# A nanobody against a bacterial helix-turn-helix domain protein

The nanobody covers one helix of a bacterial helix-turn-helix domain protein, plus some nearby loop. On this surface, arginines and aspartates sit beside a small hydrophobic patch.

Target sequence: MGDVLIPLGQRIRDLRIARGWRQIDLAEHSGVHEVHLSLLERGKHEVGVQRLKDIVTALDSSLSEILKGL

Starting nanobody: DVQLVESGGGLVQAGGSLRLSCAASGFSVSSSYMYWGRQAPGKGREWVSGIVPSGGITAYAKSVKGRFTISRDNAKNTLYLQMNNLKPEDTALYYCARRDAETEYFDYWGQGTQVTVSS

Predicted complex (target, then binder):
Amino acid sequence: MGDVLIPLGQRIRDLRIARGWRQIDLAEHSGVHEVHLSLLERGKHEVGVQRLKDIVTALDSSLSEILKGL
Amino acid sequence: DVQLVESGGGLVQAGGSLRLSCAASGFSVSSSYMYWGRQAPGKGREWVSGIVPSGGITAYAKSVKGRFTISRDNAKNTLYLQMNNLKPEDTALYYCARRDAETEYFDYWGQGTQVTVSS
Repeated sequence: MGDVLIPLGQRIRDLRIARGWRQIDLAEHSGVHEVHLSLLERGKHEVGVQRLKDIVTALDSSLSEILKGL
Repeated sequence: DVQLVESGGGLVQAGGSLRLSCAASGFSVSSSYMYWGRQAPGKGREWVSGIVPSGGITAYAKSVKGRFTISRDNAKNTLYLQMNNLKPEDTALYYCARRDAETEYFDYWGQGTQVTVSS
């Protein structure tokens, strides 16, 4: 279980950094609270599918792309 | 030293296709945060598409999603942007860029390649 959360969180962090966004910027665009984003990016927290979709949509990606090979 | 050289731009009719290339040297494209940006006349820079090292995950601006595809070729150390169904509003100077989180997020940009889409 933890193996999936770590690479998933890293991908989200990488996309955010590539856009030049702080976590608060992603929170604003995704509607997901900064505390949850911090935990998710570090692989410490499970998120529901809808919340994950909101996050990756804000990053101009998709569920199918972010989960590729996981 | 880091260098990025774009090519493949040109004049194309609306509905047409172009493939842009970005030859990189001084670093590995596959381990870097790479993106394409563009700057249309009288407008600021617009982020178009990116590809990141973790899983080769891609993202696309809403205006190009479904029409543009970013990819990379490790053997040639080259980044690509396949642009299909081009529209006049895609007219811009296209540049590739590298963002390096370990060097304080400093961006390195190429000089760009002009894409002009006629109606």

All structures and binding effects here are computed, so however plausible, none is a measurement. Numbering runs sequentially along each chain, without an antibody scheme. Substitutions are always in the binder, and each variant is built on the incumbent, the best design so far.

## The CDR loops along the helix

The first variant combines I57L, R99L and Y105E. In CDR2, I57 rests against target R11, L15, E65, I66 and K68. In CDR3, R99 hydrogen-bonds to the backbone of target I17 and touches A18 and G20, while Y105 leans on that same isoleucine. Predicted recognition of the target is about equal to the incumbent's, so the starting design stays.

The pose shifts: L57 keeps only target R11, L99 touches target I17, and E105 has no stable partner. New contacts elsewhere, including a salt bridge from binder E104 to target R16, may offset the losses.

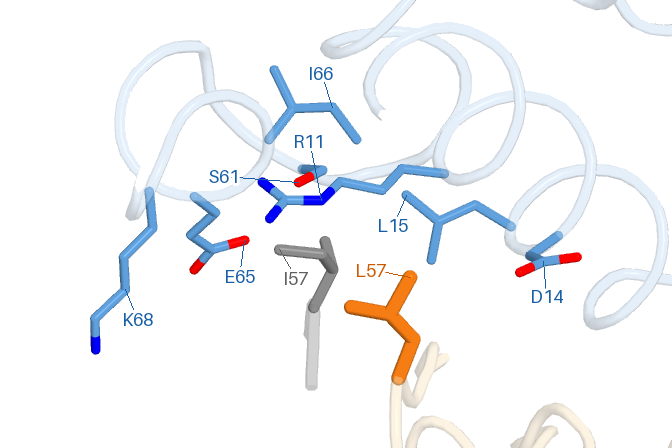
I57L is shown near target R11, L15, E65, I66 and K68, with the old side chain gray, the new one orange and target residues blue. Throughout, dashed lines are the polar contacts of just the one model drawn; only those that persist from model to model count as bonds in the text.

Y33K replaces a CDR1 tyrosine that hydrogen-bonds to target D14 and lies across D14, I17 and A18. With lysine in place, the target is predicted to be engaged worse than by the incumbent. No reliable pose emerges, but a flexible amine is plausibly a poor replacement for a broad ring with a hydroxyl.

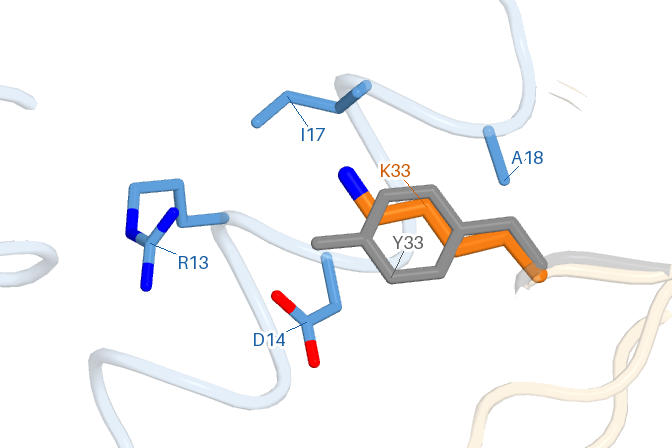
Y33K is laid onto the earlier pose beside target R13, D14, I17 and A18.

Next come V52S, G55E and Y105E. In CDR2, V52 contacts target D14 and L15, and G55 grazes target R11 and K68. Y105 rests on target I17. The computed call is that binding is up, and all three substitutions enter the incumbent.

In a shifted pose, S52 touches target D14, E55 forms a salt bridge with target R11 despite lying near the like-charged D14, and E105 makes no lasting contact. Binder Y35 gains a hydrogen bond to the backbone of target I17, while binder S54 loses its bond to target D14. The bridge and the repositioning may both help, but no substitution can be credited alone.

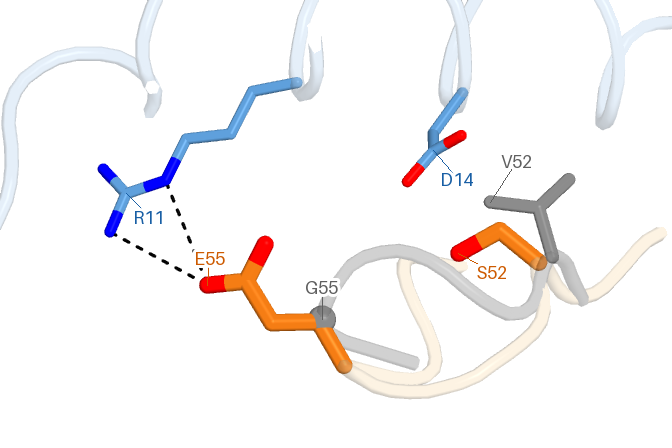
V52S and G55E appear with target R11 and D14, with the old binder laid onto the new pose.

## CDR2 beside target R11, D14 and L15

I57L now comes alone, at a point where I57 touches target R11 and L15. Predicted binding is greatly improved relative to the incumbent, and L57 is carried forward.

Leucine touches the same two residues, so the contacts do not explain the gain. Moving the branch one carbon outward may fit better against the target's leucine and the aliphatic stem of its arginine. The first variant included this substitution without a net gain, which suggests that pose or accompanying changes matter.

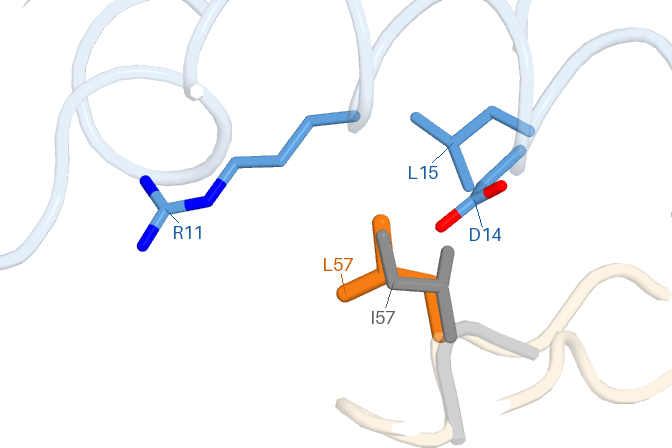
I57L is shown with target R11, D14 and L15.

L57A and R99W change that leucine, which lies on target R11 and L15, and an arginine that now only brushes target I17, G20 and W21. This variant is expected to engage the target far less strongly than the incumbent. It cannot be placed with confidence. Lost packing at 57, added bulk at 99, or both could be responsible.

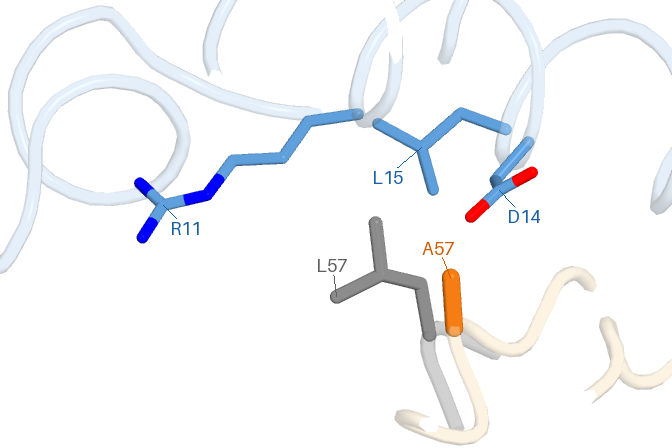
L57A is shown with target R11, D14 and L15.

S52T adds a methyl group to the serine lying against target D14. Assessed computationally, the variant binds far less strongly than the incumbent. T52 also reaches target L15, while binder A59 loses target A18 and R19. A branched side chain here may disturb how the rest of CDR2 sits.

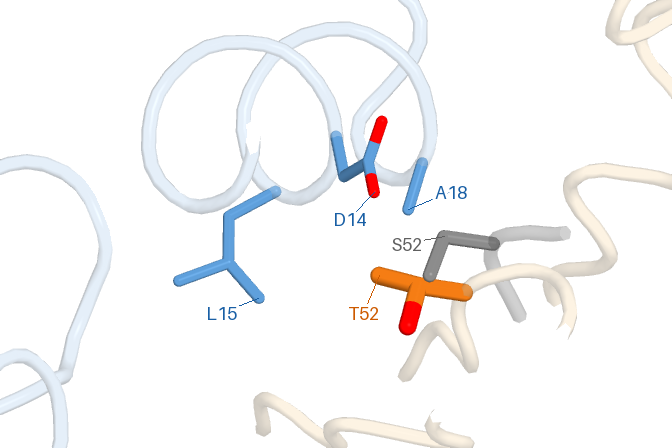
S52T is shown with target D14, L15 and A18.

## The helix face from target R13 to R19

Y33P is paired with A101G. In the incumbent, Y33 hydrogen-bonds to target R13 and D14 and packs against D14 and I17, while the backbone of A101 in CDR3 bonds to target R13. Modelled recognition is far poorer than in the incumbent.

P33 retains only target I17, G101 has no steady partner, and the salt bridges from binder E55 and E104 to target R11 and R13 disappear. Proline lacks the hydroxyl and glycine may loosen CDR3, though their effects cannot be separated.

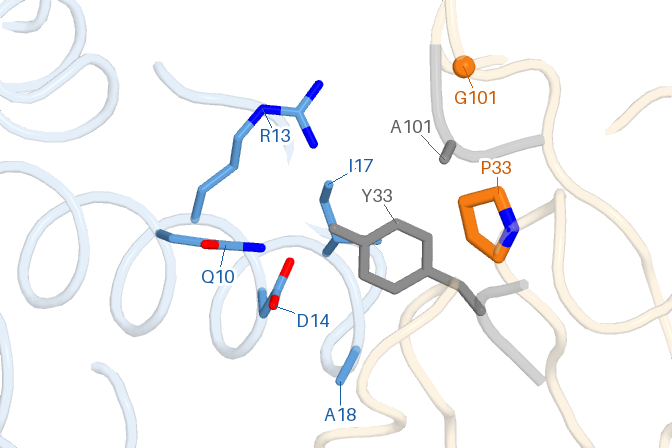
Y33P and A101G are shown with target R13, D14, I17 and A18.

E55Q, L57A and A59Q alter three CDR2 contacts: E55 pairs with target R11, L57 covers target R11 and L15, and A59 meets target A18 and R19. With these in place, predicted engagement is much worse than the incumbent's.

Q59 adds hydrogen bonds to target R19 and the backbones of target L15 and L59, but Q55 disengages and A57 keeps only target L15. The new bonds apparently cannot repay the lost charge pairing and packing, and Q59 may carry its own cost.

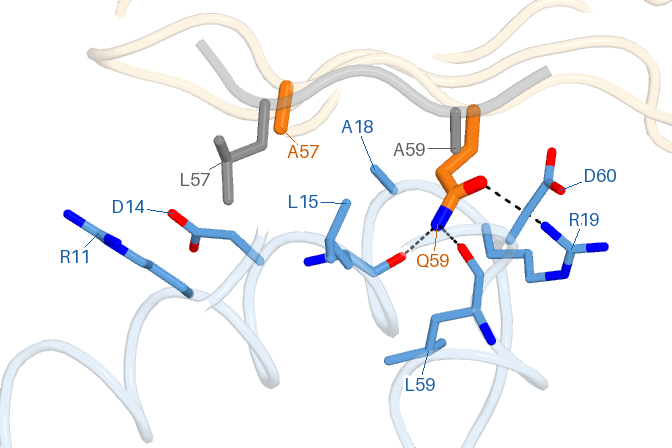
A59Q and L57A are shown with target R11, L15, A18, R19 and L59.

G50E puts a side chain on a CDR2 glycine that just reaches target A18. Here the prediction is that binding is sharply down. Without a dependable pose the reason is uncertain, but there may be no room for glutamate so near the helix.

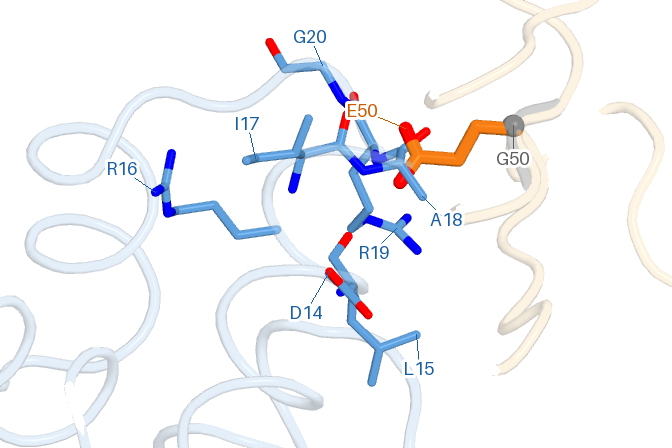
G50E is laid onto the earlier pose beside target D14 through G20.

## Side chains around target R11 and D14

S52R exchanges the serine touching target D14 for arginine. Computed binding is greatly weakened relative to the incumbent, and no trustworthy pose results. Arginine could pair with aspartate in principle, but as with threonine, size may be the obstacle.

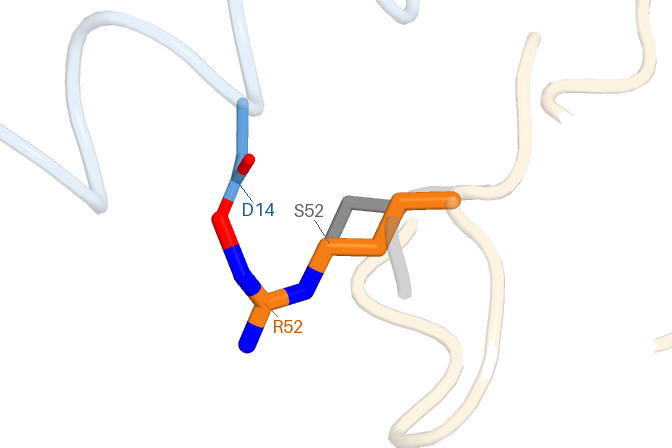
S52R is shown with target D14.

E55K, L57F and R99N replace the salt bridge partner of target R11, the leucine on target R11 and L15, and the arginine skimming target I17, G20 and W21. The variant is predicted to engage the target far less strongly than the incumbent.

K55 makes no stable contact, F57 touches target R11 and D14 but misses L15, and N99 grazes target I17. A positive charge facing arginine and an ill-fitting ring are both plausible causes.

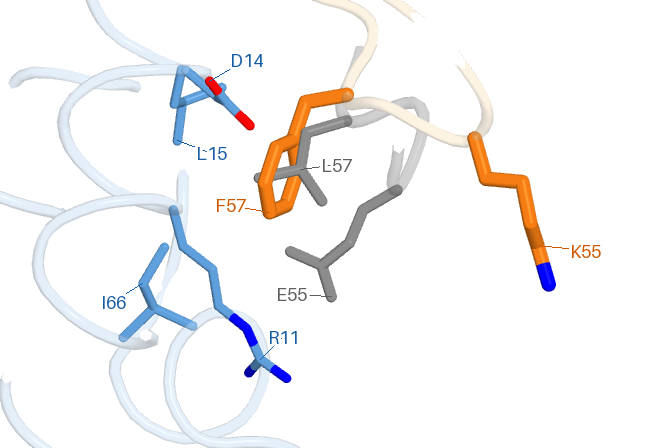
L57F and E55K are shown with target R11, D14, L15 and I66.

Y33M changes only the tyrosine that bonds to target R13 and D14 and rests on I17. In the computed assessment, this variant binds much more weakly than the incumbent. M33 contacts target I17 and A18 but makes neither hydrogen bond, suggesting that hydrophobic contact alone is insufficient here.

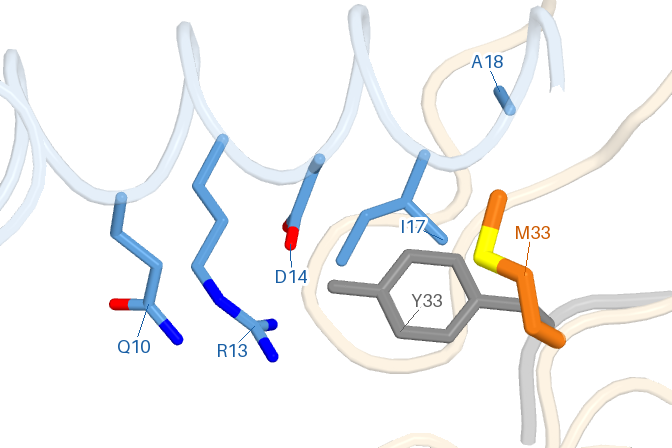
Y33M is shown with target R13, D14, I17 and A18.

L57V shortens the side chain covering target R11 and L15. Predicted recognition is far poorer than in the incumbent. V57 keeps target L15 but trades R11 for D14. Valine, like isoleucine, branches next to the backbone, which supports the idea that leucine's shape matters.

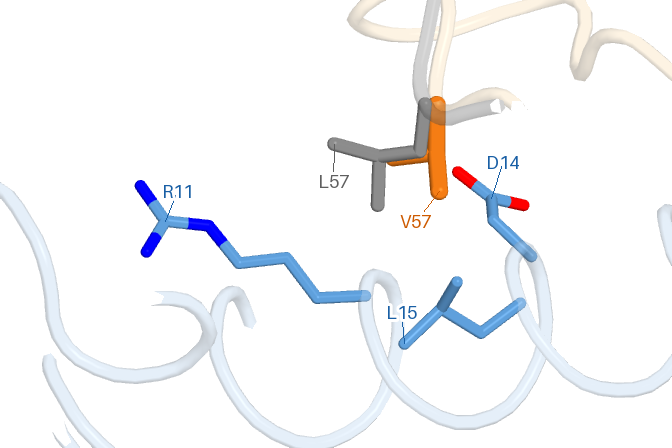
L57V is shown with target R11, D14 and L15.

Y33I, S52A and R99H come together. Y33 contacts target R13, D14 and I17, S52 touches target D14, and R99 sits at the fringe near target I17. With these in place, the target is expected to be engaged worse than by the incumbent.

I33 lies on target D14, I17 and A18 without hydrogen bonds, A52 keeps target D14, and H99 meets target I17. Binder E55 loses its bridge to target R11. Extra packing seems not to replace the polar contacts, though no single substitution can be blamed.

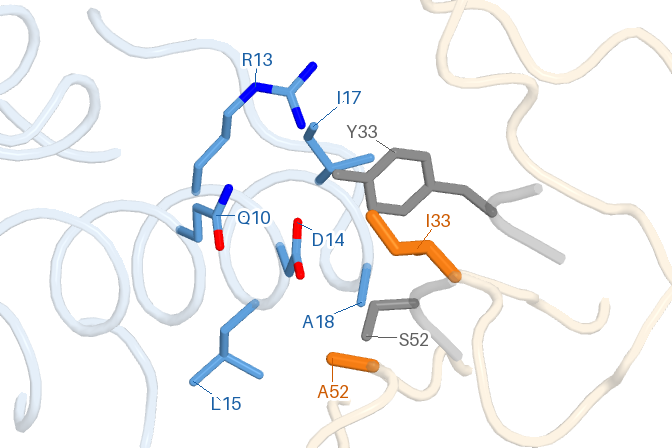
Y33I and S52A are shown with target R13, D14, L15, I17 and A18.

E55Q and L57H alter the glutamate paired with target R11 and the leucine against target R11 and L15. The computed call is that binding is steeply down. The pose is too uncertain to read, but removing the charge while making the hydrophobic contact more polar probably suits this patch poorly.

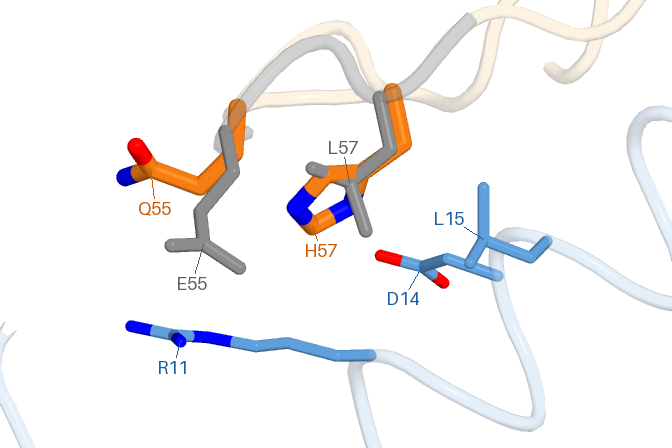
L57H and E55Q are shown with target R11, D14 and L15.

S52V and E55R restore the original valine in place of the serine on target D14 and reverse the charge paired with target R11. Predicted binding is severely weakened relative to the incumbent.

V52 still touches target D14, R55 sits near the like-charged target R11, and framework K65 loses its salt bridge to target D60. Repulsion would fit the E55K variant and crowding would fit S52T, so either may contribute.

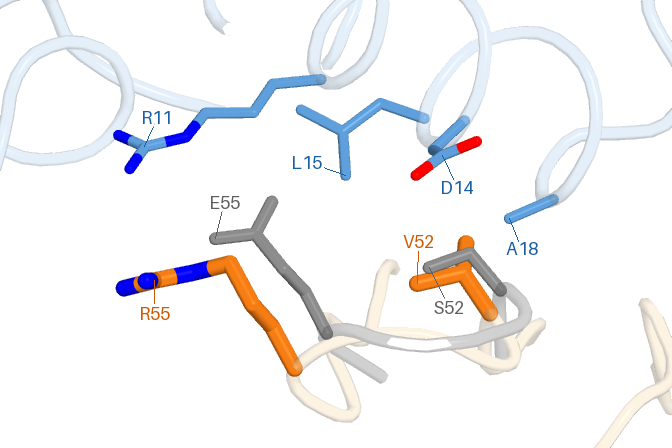
E55R and S52V are shown with target R11, D14, L15 and A18.

## The helix end near target I17 to G20

S31D and R99M change a CDR1 serine with no stable target contact and the arginine lightly touching target I17, G20 and W21. This variant is modelled to engage the target more strongly than the incumbent, and both substitutions are kept.

D31 has no steady partner and M99 only grazes target I17, so direct contacts do not explain the gain. Both changes make the binder more negative, which may suit an arginine-rich helix.

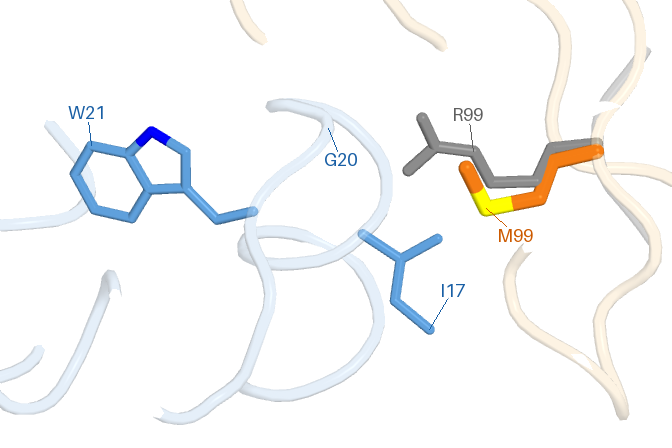
R99M is shown with target I17, G20 and W21.

G50N places a neutral amide at the glycine that brushes target A18. By the computed assessment, the variant binds far less strongly than the incumbent. As with glutamate, no convincing pose appears, which points toward limited space more than charge.

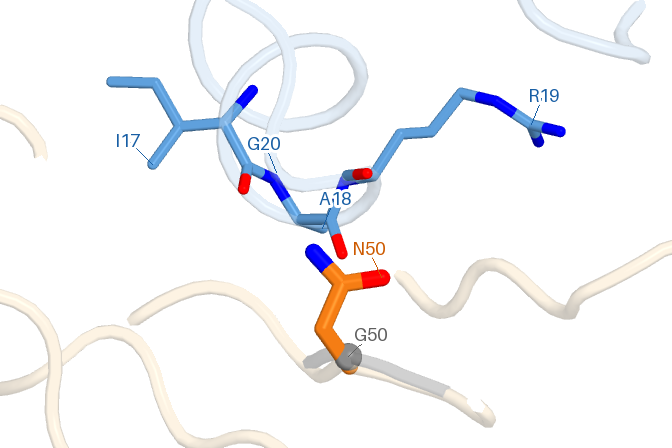
G50N is laid onto the earlier pose beside target I17, A18, R19 and G20.

## The whole interface

The best design carries S31D, V52S, G55E, I57L, R99M and Y105E. It is predicted to bind far better than the start, with moderate confidence in the modelled interface.

Final nanobody: DVQLVESGGGLVQAGGSLRLSCAASGFSVSDSYMYWGRQAPGKGREWVSGISPSEGLTAYAKSVKGRFTISRDNAKNTLYLQMNNLKPEDTALYYCARMDAETEEFDYWGQGTQVTVSS

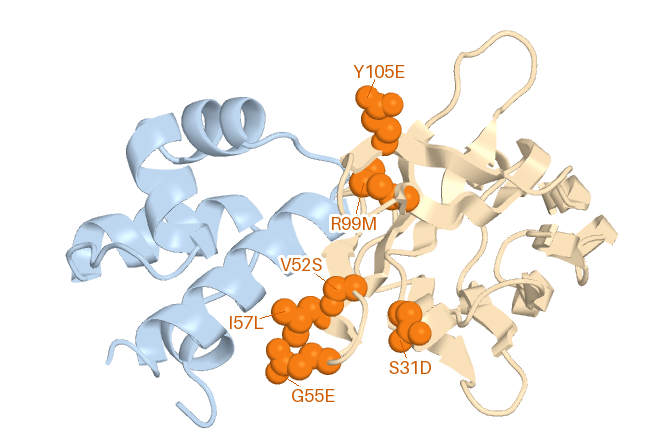
The final complex shows the target in pale blue and the binder in pale orange, with side chains that differ from the start as orange spheres.

The predictions favor a binder with tyrosine at 33 to hydrogen-bond to target R13 and D14, a small serine at 52 against target D14, glutamate at 55 to pair with target R11, and leucine at 57 across target R11 and L15. They also favor keeping glycine at 50. The preference at 55 is less certain, since that position never changes alone.

Around this core, binder Y35, W47 and A59 hold target I17 to R19, and the A101 backbone bonds to target R13. Binder E104 forms salt bridges with target R13 and R16, and binder K65 with target D60. None of these supporting positions is tested individually.

The predictions argue against a larger residue at 50, branching or bulk at 52, positive charge at 55, and replacing Y33 or L57 merely with another hydrophobic residue. They favor close shape matching in the center and, more tentatively, a more negative rim.